Scientist: The target is a bacterial HicB family antitoxin from a type II toxin-antitoxin system.

Target sequence: MKFVITLERDEDGIWIAECPSIPGCISQGATKDEAVASIHEAILGCLEVRAEQGMPLTVETRLVEVAVA

Starting nanobody, numbered sequentially along the chain: QVQLVESGGGLVQAGGSLRLSCAASGLTFSDYLTGWFRQAPGKEREFVAAIIGGRRTYYADSVKGRFTISRDNSKNTQYLQMNSLKPEDTAVYYCAASRYGIYYDDGGYDYWGQGTQVTVSS

Here is the predicted structure of the unmutated complex.
């Protein structure tokens, strides 16, 4: 499976990664690459937890086109 | 060996305040997703608050605006400032930590403290 992730560097320089299709799935890293490696492991663990709880593995995500100024 | 040790619980009147502390050894909180959960008698353990990175915080709706999670990385300690306490906040409060996961789900946390009792009288 493929997942879209978001990456954001906070004001203290720490990279925060989230997986939008798995609500609340997050990780961090000191570098962007570390955060990406960590979210990979987080996704695997999050899918296992959601499956054990009888939840849908993911929520729907979509691309939306917006015209900006 | 990882240990999380909570302190600061006790008996308080409704409308009062308490500050919980959780000191860690064997791990560095600044590298972790950390949070607080609570369990009232006869209920399932529920999410209270979490913090990741330097300052990114999350709260359960029932405590938002009243509770504040924070960390002091120099002391390897996280805090939960609880204001405007209500009888329904009565519970055992647990410190939790994980490298990553679902911040609001207790199944996503690897390390847990022993808990500290908070009792709010009316």
């Amino acid at each position: 499976m493929k997942f879209v992730i978001t990456l954001e560097r906070d004001e203290d320089g720490i990279w925060i990664a989230e997986c939008p299709s798995i609500p609340g799935c997050i990780s961090q890293g000191a570098t962007k690459d570390e955060a990406v490696a960590s979210i990979h492991e987080a996704i695997l663990g999050c899918l296992e937890v959601r499956a054990e709880q009888g939840m849908p593995l993911t929520v729907e995500t979509r691309l939306v086109e917006v015209a900006v100024a | 060996q990882v240990q999380l040790v909570e302190s600061g619980g006790g008996l308080v009147q409704a409308g009062g305040s308490l500050r919980l502390s959780c000191a860690a050894s064997g791990l560095t909180f600044s590298d972790y997703l950390t949070g607080w959960f609570r369990q009232a008698p006869g209920k399932e353990r529920e999410f209270v608050a979490a913090i990741i990175g330097g300052r990114r915080t999350y709260y359960a709706d029932s405590v938002k605006g009243r509770f504040t999670i924070s960390r002091d990385n120099s002391k390897n300690t996280q805090y939960l400032q609880m204001n405007s306490l209500k009888p329904e906040d009565t519970a055992v409060y647990y410190c939790a930590a994980s490298r990553y996961g679902i911040y609001y789900d207790d199944g996503g946390y690897d390390y847990w403290g022993q808990g500290t009792q908070v009792t709010v009288s009316s």

Colleague: All structures and outcomes here are computed predictions, so real binding may differ.

Scientist: The first design makes Y100→H and D105→L in the nanobody's CDR3. Y100 rests on the target's S27, E41 and A42, while D105 grazes V49 and Q53. What happens?

Colleague: Predicted affinity is higher, and this becomes the working design. Both new residues keep the same partners, while binder I102 gains contact with target I22 and C25. The loop may settle more snugly, though neither mutation can be credited alone.

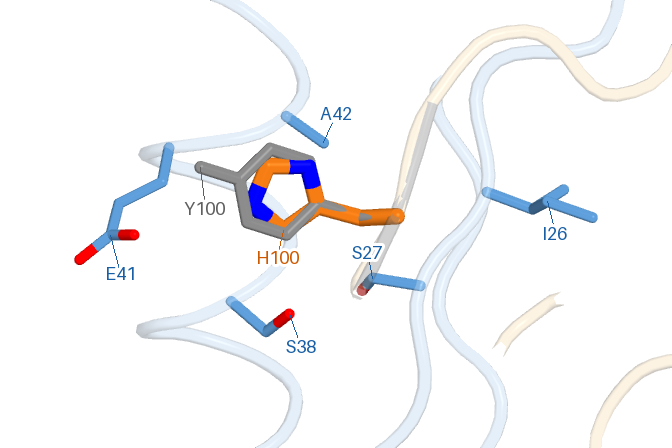
Y100→H near target S27, E41 and A42, with the old side chain gray, the new one orange and target residues blue. Throughout, dashed lines are the polar contacts of just the one model drawn; a bond that most other predictions lack is treated as absent in the text.

Scientist: What about D31→S in CDR1 with G54→Y in CDR2? D31 only brushes target Q28, and G54 makes a backbone hydrogen bond to target D10.

Colleague: That ranks lower than the working design. Y54 keeps the bond and leans on target D12, but binder R55 loses its salt bridge to D12, and I102 leaves target I22. The ring may crowd the target's acidic loop.

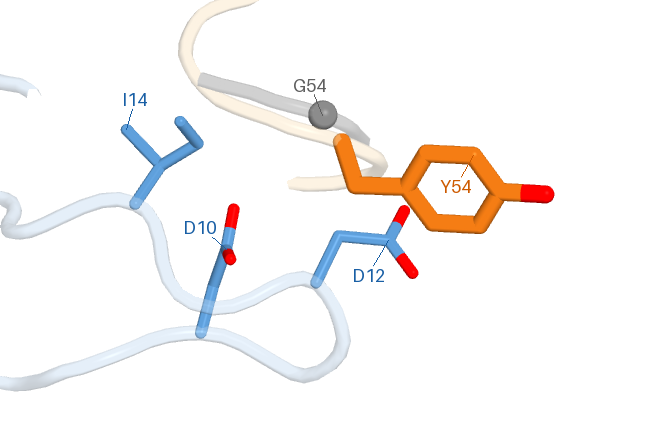
G54→Y beside target D10, D12 and I14.

Scientist: Suppose D31→S comes with I102→Y and Y104→G. Binder I102 lies against target I22, G24, C25, C46 and R50. Y104 covers P23 and G24 and hydrogen-bonds to the P23 backbone.

Colleague: Predicted affinity is lower. Y102 hydrogen-bonds to target R50 but gives up I22 and C25, and G104 makes no lasting contact. Losing the ring at 104 plausibly costs more than the new bond returns.

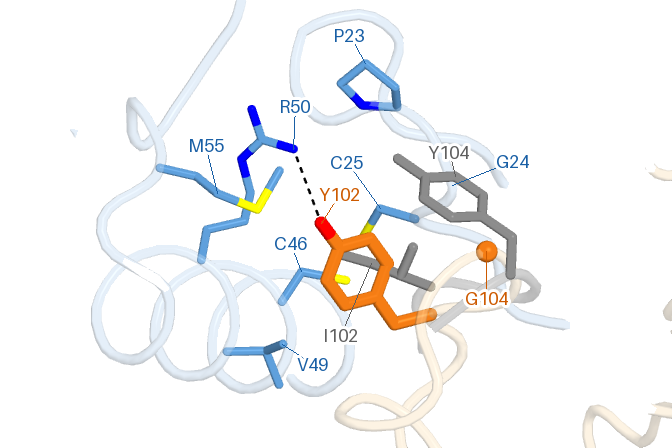
I102→Y and Y104→G with target P23, G24, C46 and R50.

Scientist: And Y32→R with G54→L? Y32, in CDR1, hardly reaches target Q28, while G54 has its bond to D10.

Colleague: It ranks far lower, with no reliable binding arrangement to inspect. Glycine allows tight spaces and unusual backbone angles, so leucine may fit poorly at 54, but that is an inference.

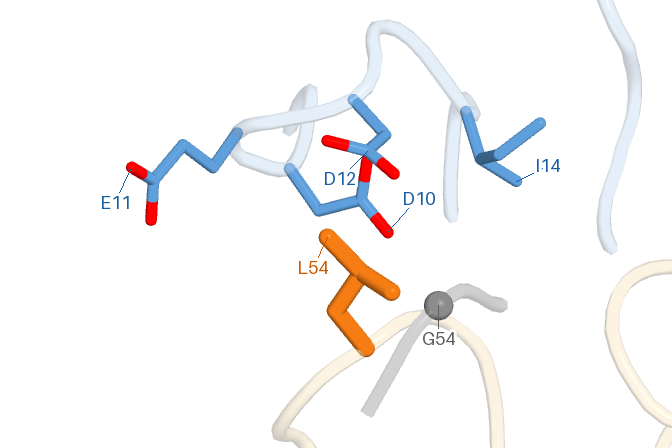
G54→L with target D10, E11, D12 and I14.

Scientist: How do D31→E and L33→P fare? D31 sits at the fringe of target Q28, and L33 rests against I26 on a target strand.

Colleague: Predicted affinity is much lower. E31 gains a backbone hydrogen bond to Q28 and P33 contacts Q28 instead of I26, but binder I52 loses target I16, S27 and Q28. Proline restricts the backbone and may distort this patch.

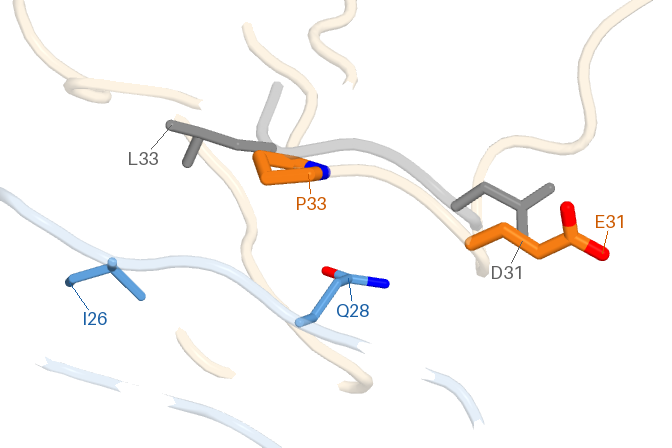
L33→P and D31→E near target I26 and Q28.

Scientist: Take I52→Y and R56→T in CDR2. I52 sits on target I16, I26, S27 and Q28. R56 touches I16 and forms salt bridges with E8 and E18.

Colleague: This design ranks far lower and has no convincing predicted complex. Tyrosine may be too large for the isoleucine's place, and threonine cannot replace arginine's reach or charge. Either could be responsible.

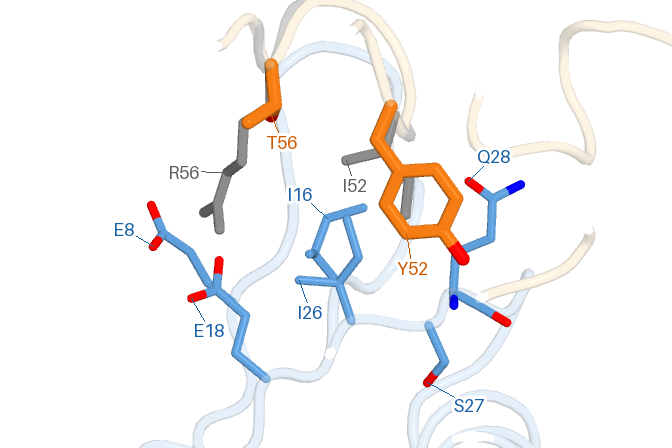
I52→Y and R56→T with target E8, I16, E18 and I26.

Scientist: What of G53→K, R55→S and Y104→H? The G53 backbone bonds to target Q28, R55 pairs with E11 and D12, and Y104 lies over P23 and G24.

Colleague: Predicted affinity is far lower, and the nanobody's placement is uncertain. Crowding at 53, lost charge pairing at 55 and a smaller ring at 104 are all possible causes.

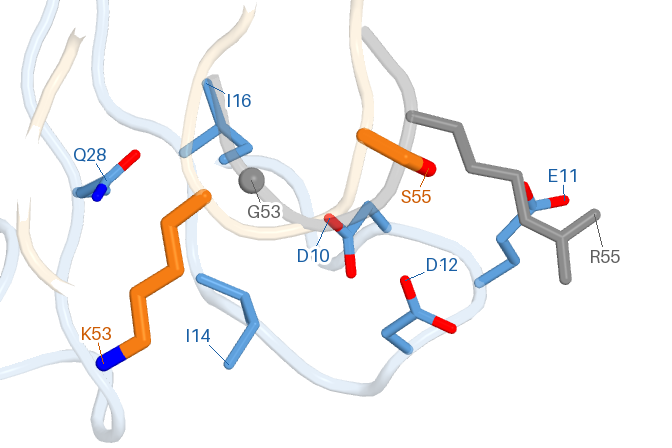
G53→K and R55→S with target E11, D12 and Q28.

Scientist: Next are S30→T and Y103→H. S30 has a backbone hydrogen bond to target Q28. Y103 contacts G24 and I26, bonding backbone to backbone with G24.

Colleague: The pair ranks much lower. H103 now sits against target G45 and C46, binder I102 bonds to the I26 backbone, and L33 and I52 lose some of their strand contacts. CDR3 appears to slip out of register.

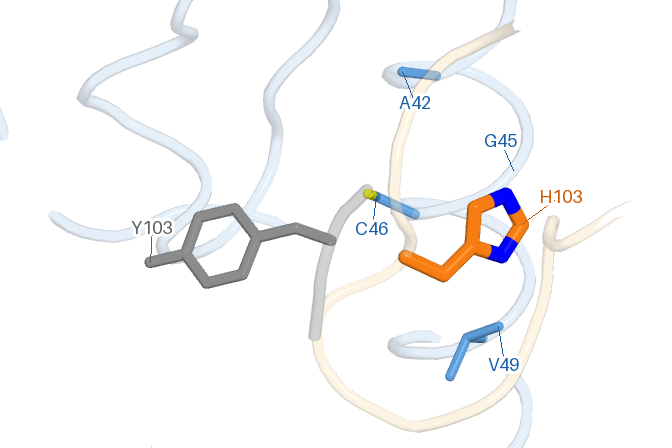
Y103→H near target G45 and C46, with the old binder laid onto the new pose.

Scientist: What do I102→E and G107→Q do in CDR3? I102 has target R50 among its neighbours, and G107 only skims V49.

Colleague: They give higher predicted affinity, and both enter the working design. E102 keeps the isoleucine's contacts and adds a salt bridge to R50, while Q107 touches and hydrogen-bonds to target Q53. Binder Y104 also bonds to R50 and L105 reaches target M55, though I52 loses I16. Long polar side chains seem to suit this target helix.

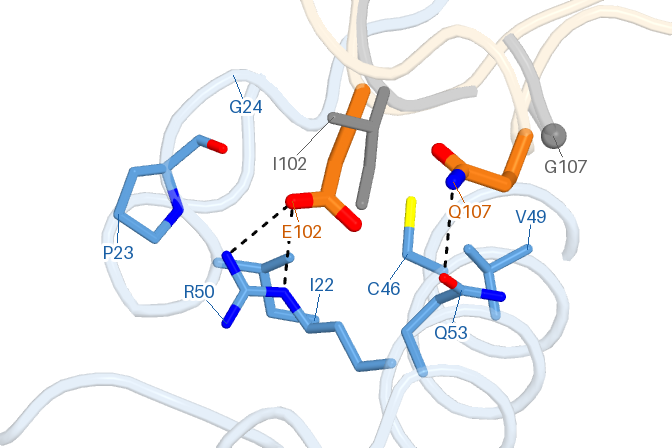
I102→E and G107→Q with target C46, V49, R50 and Q53.

Scientist: Consider G101→F with Y103→G. The old residues pair their backbones with target I26 and G24, respectively.

Colleague: That ranks far lower, and no dependable pose emerges. Backbone pairing needs a close approach, which phenylalanine could block, while glycine at 103 removes a packing side chain.

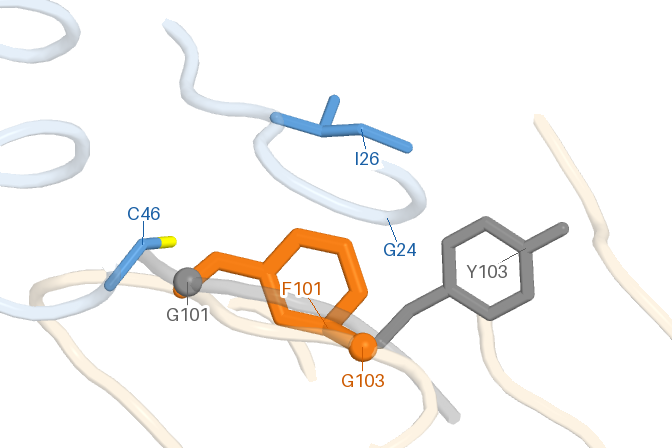
G101→F and Y103→G with target G24, I26 and C46.

Scientist: And D31→S alongside R55→Y? D31 is still marginal at target Q28, and R55 bridges to E11 and D12.

Colleague: Predicted affinity comes out lower. S31 remains marginal, and Y55 lies against target D10 and E11 without the salt bridges. This acidic loop probably prefers a positive charge to a neutral ring.

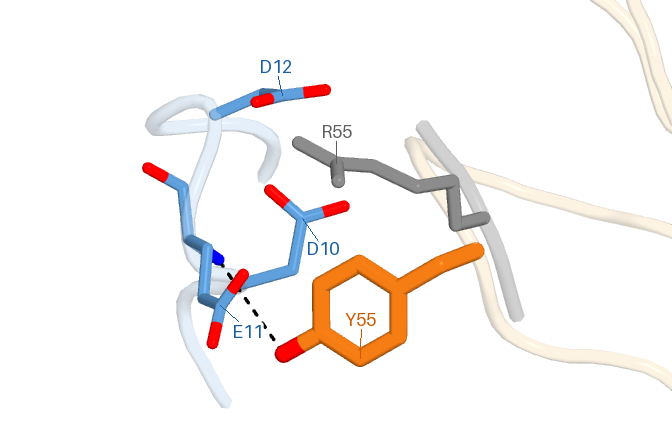
R55→Y beside target D10, E11 and D12.

Scientist: What if the residues paired with the target's I26 and G24 backbone change through G101→M and Y103→N?

Colleague: The design ranks far lower, without a trustworthy docking arrangement. Even a flexible side chain may be too much at 101, although both designs that alter it also change 103, so the effects cannot be separated.

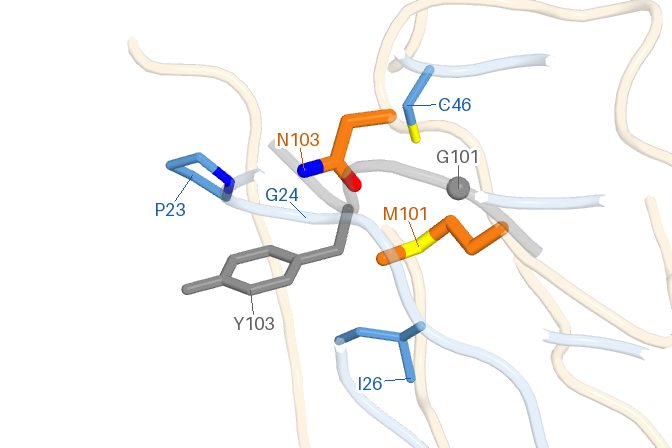
G101→M and Y103→N with target P23, G24 and I26.

Scientist: How about R55→N, E102→Y and Q107→S? R55 pairs with target E11 and D12, E102 with R50, and Q107 bonds to Q53.

Colleague: Here predicted affinity is lower. N55 scarcely reaches the acidic loop. Y102 hydrogen-bonds to R50 and S107 to Q53, but binder Y104 loses its R50 bond and L105 leaves target M55. Giving up salt bridges at both ends of the interface is a likely cost.

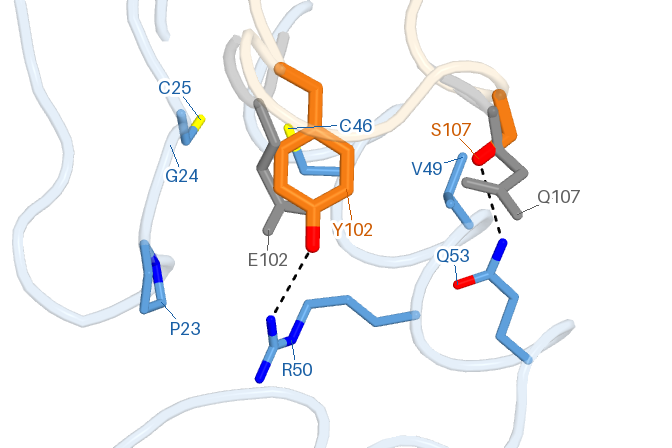
E102→Y and Q107→S near target V49, R50 and Q53.

Scientist: Now G53→D and Y58→I, in CDR2. G53 bonds through its backbone to target Q28, and Y58 leans on I26.

Colleague: It ranks much lower, and the binding position is unresolved. As with lysine, there may be no room for aspartate at 53, and nearby target D10 could repel it. Losing the ring at 58 may also matter.

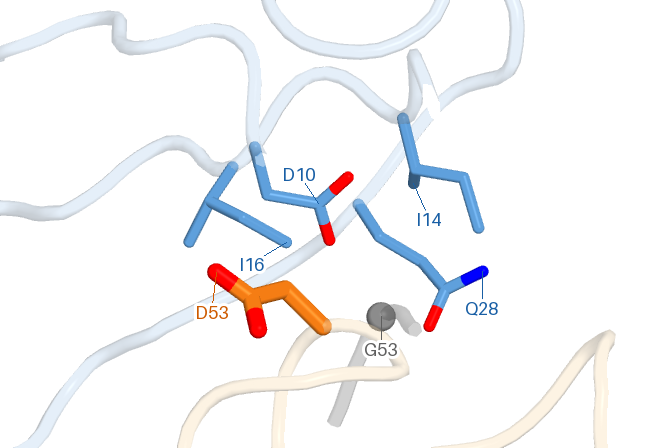
G53→D near target D10, I14, I16 and Q28, with the variant laid onto the earlier design's pose.

Scientist: What comes of D31→W, Y32→R and Y103→M? D31 and Y32 just brush target Q28, while Y103 contacts G24 and I26 and bonds to the G24 backbone.

Colleague: Predicted affinity is higher, so the working design takes all three. W31 spreads across target I14, Q28, G29 and A30, with a backbone hydrogen bond to Q28. R32 stays peripheral and M103 preserves the tyrosine's contacts. Binder Y58 gains a bond to target E18, while S30 loses its Q28 bond and E102 loses I22 and C25. Tryptophan's broad surface is the likeliest contributor, though it is not isolated.

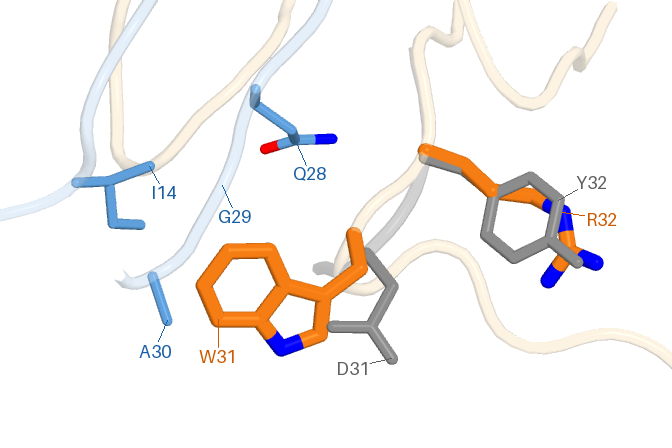
D31→W and Y32→R with target I14, Q28, G29 and A30.

Scientist: Then R32→V, Y58→A and Y104→K? R32 grazes target Q28, Y58 engages E18 and I26, and Y104 covers P23 and G24.

Colleague: That combination ranks far lower and yields no credible pose. Removing two aromatic contacts probably hurts, and lysine at 104 might be repelled by target R50.

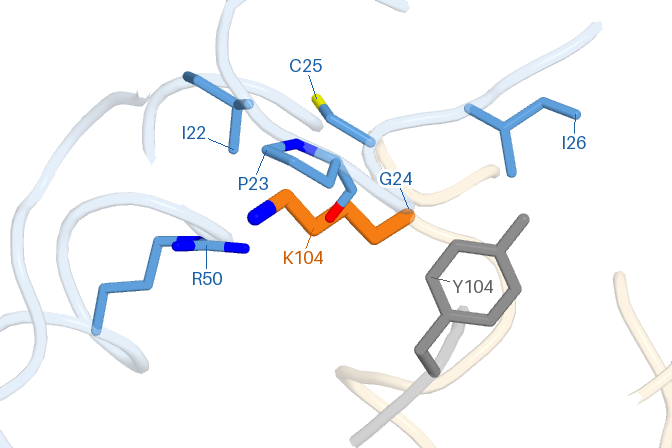
Y104→K near target P23, G24 and R50, with the variant laid onto the earlier design's pose.

Scientist: What about R32→S, G54→F and H100→N? R32 is near target Q28, G54 bonds to D10, and H100 rests on S27 and A42.

Colleague: Predicted affinity is much lower. S32 stays peripheral, and N100 keeps its partners while adding hydrogen bonds to target S38. F54 touches D12 but loses the D10 bond, and binder Y58 and Q107 lose their bonds to E18 and Q53. Bulk at 54 is again a suspect.

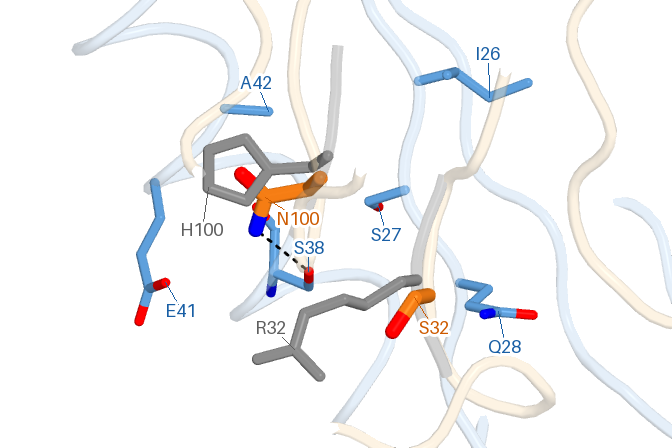
H100→N and R32→S with target S27, Q28, S38 and A42.

Scientist: And W31→N with L105→S? W31 covers target I14 and Q28 through A30, and L105 touches M55.

Colleague: This ranks lower. N31 hardly reaches Q28, S105 trades M55 for a hydrogen bond to target Q53, and binder H100 loses S27 and A42. Binder S30 regains its Q28 bond, but the polar gains apparently do not replace the lost packing.

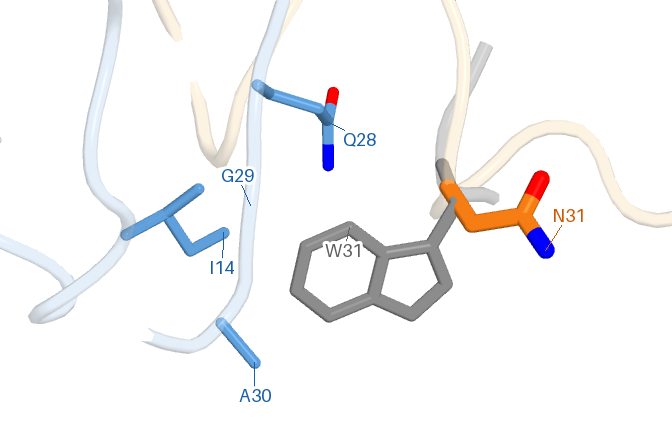
W31→N beside target I14, Q28, G29 and A30.

Scientist: Which design ranks highest overall?

Colleague: The working design with D31→W, Y32→R, Y100→H, I102→E, Y103→M, D105→L and G107→Q. It ranks far higher than the start, and its interface is confidently predicted.

Its sequence: QVQLVESGGGLVQAGGSLRLSCAASGLTFSWRLTGWFRQAPGKEREFVAAIIGGRRTYYADSVKGRFTISRDNSKNTQYLQMNSLKPEDTAVYYCAASRHGEMYLDQGYDYWGQGTQVTVSS

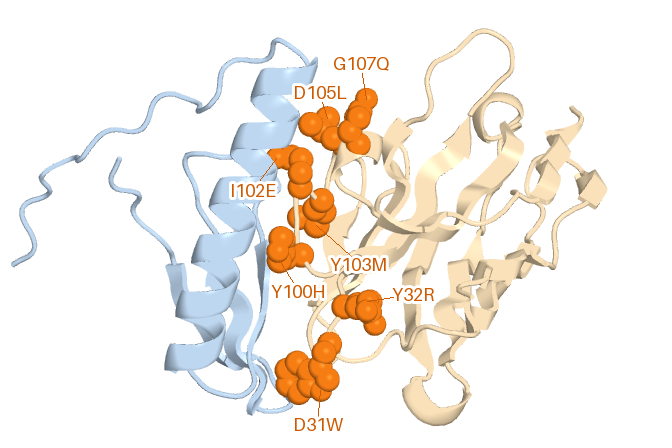
The whole final complex, with the target pale blue, the binder pale orange and side chains that differ from the start as orange spheres.

Scientist: So what does this target want from a binder?

Colleague: The predictions favor close backbone pairing, from binder 101 and 103 to target I26 and G24, surrounded by hydrophobic packing from L33, I52, Y58 and Y104. Position 103 accommodates tyrosine or methionine. They also favor complementary charges on either side: arginines at 55 and 56 for target E8, E11, D12 and E18, and glutamate at 102 for R50. At the rim, the preferred combination has tryptophan at 31, histidine at 100, leucine at 105 and glutamine at 107 to bond with target Q53.

The predictions disfavor replacing the binder's glycines at 53, 54 and 101, putting proline at 33, removing the salt bridges, or losing the tyrosines at 58 and 104. Glycine, asparagine and histidine at 103 also appear only in designs that rank far lower. Because every design changes several residues together, each single-position preference remains an inference.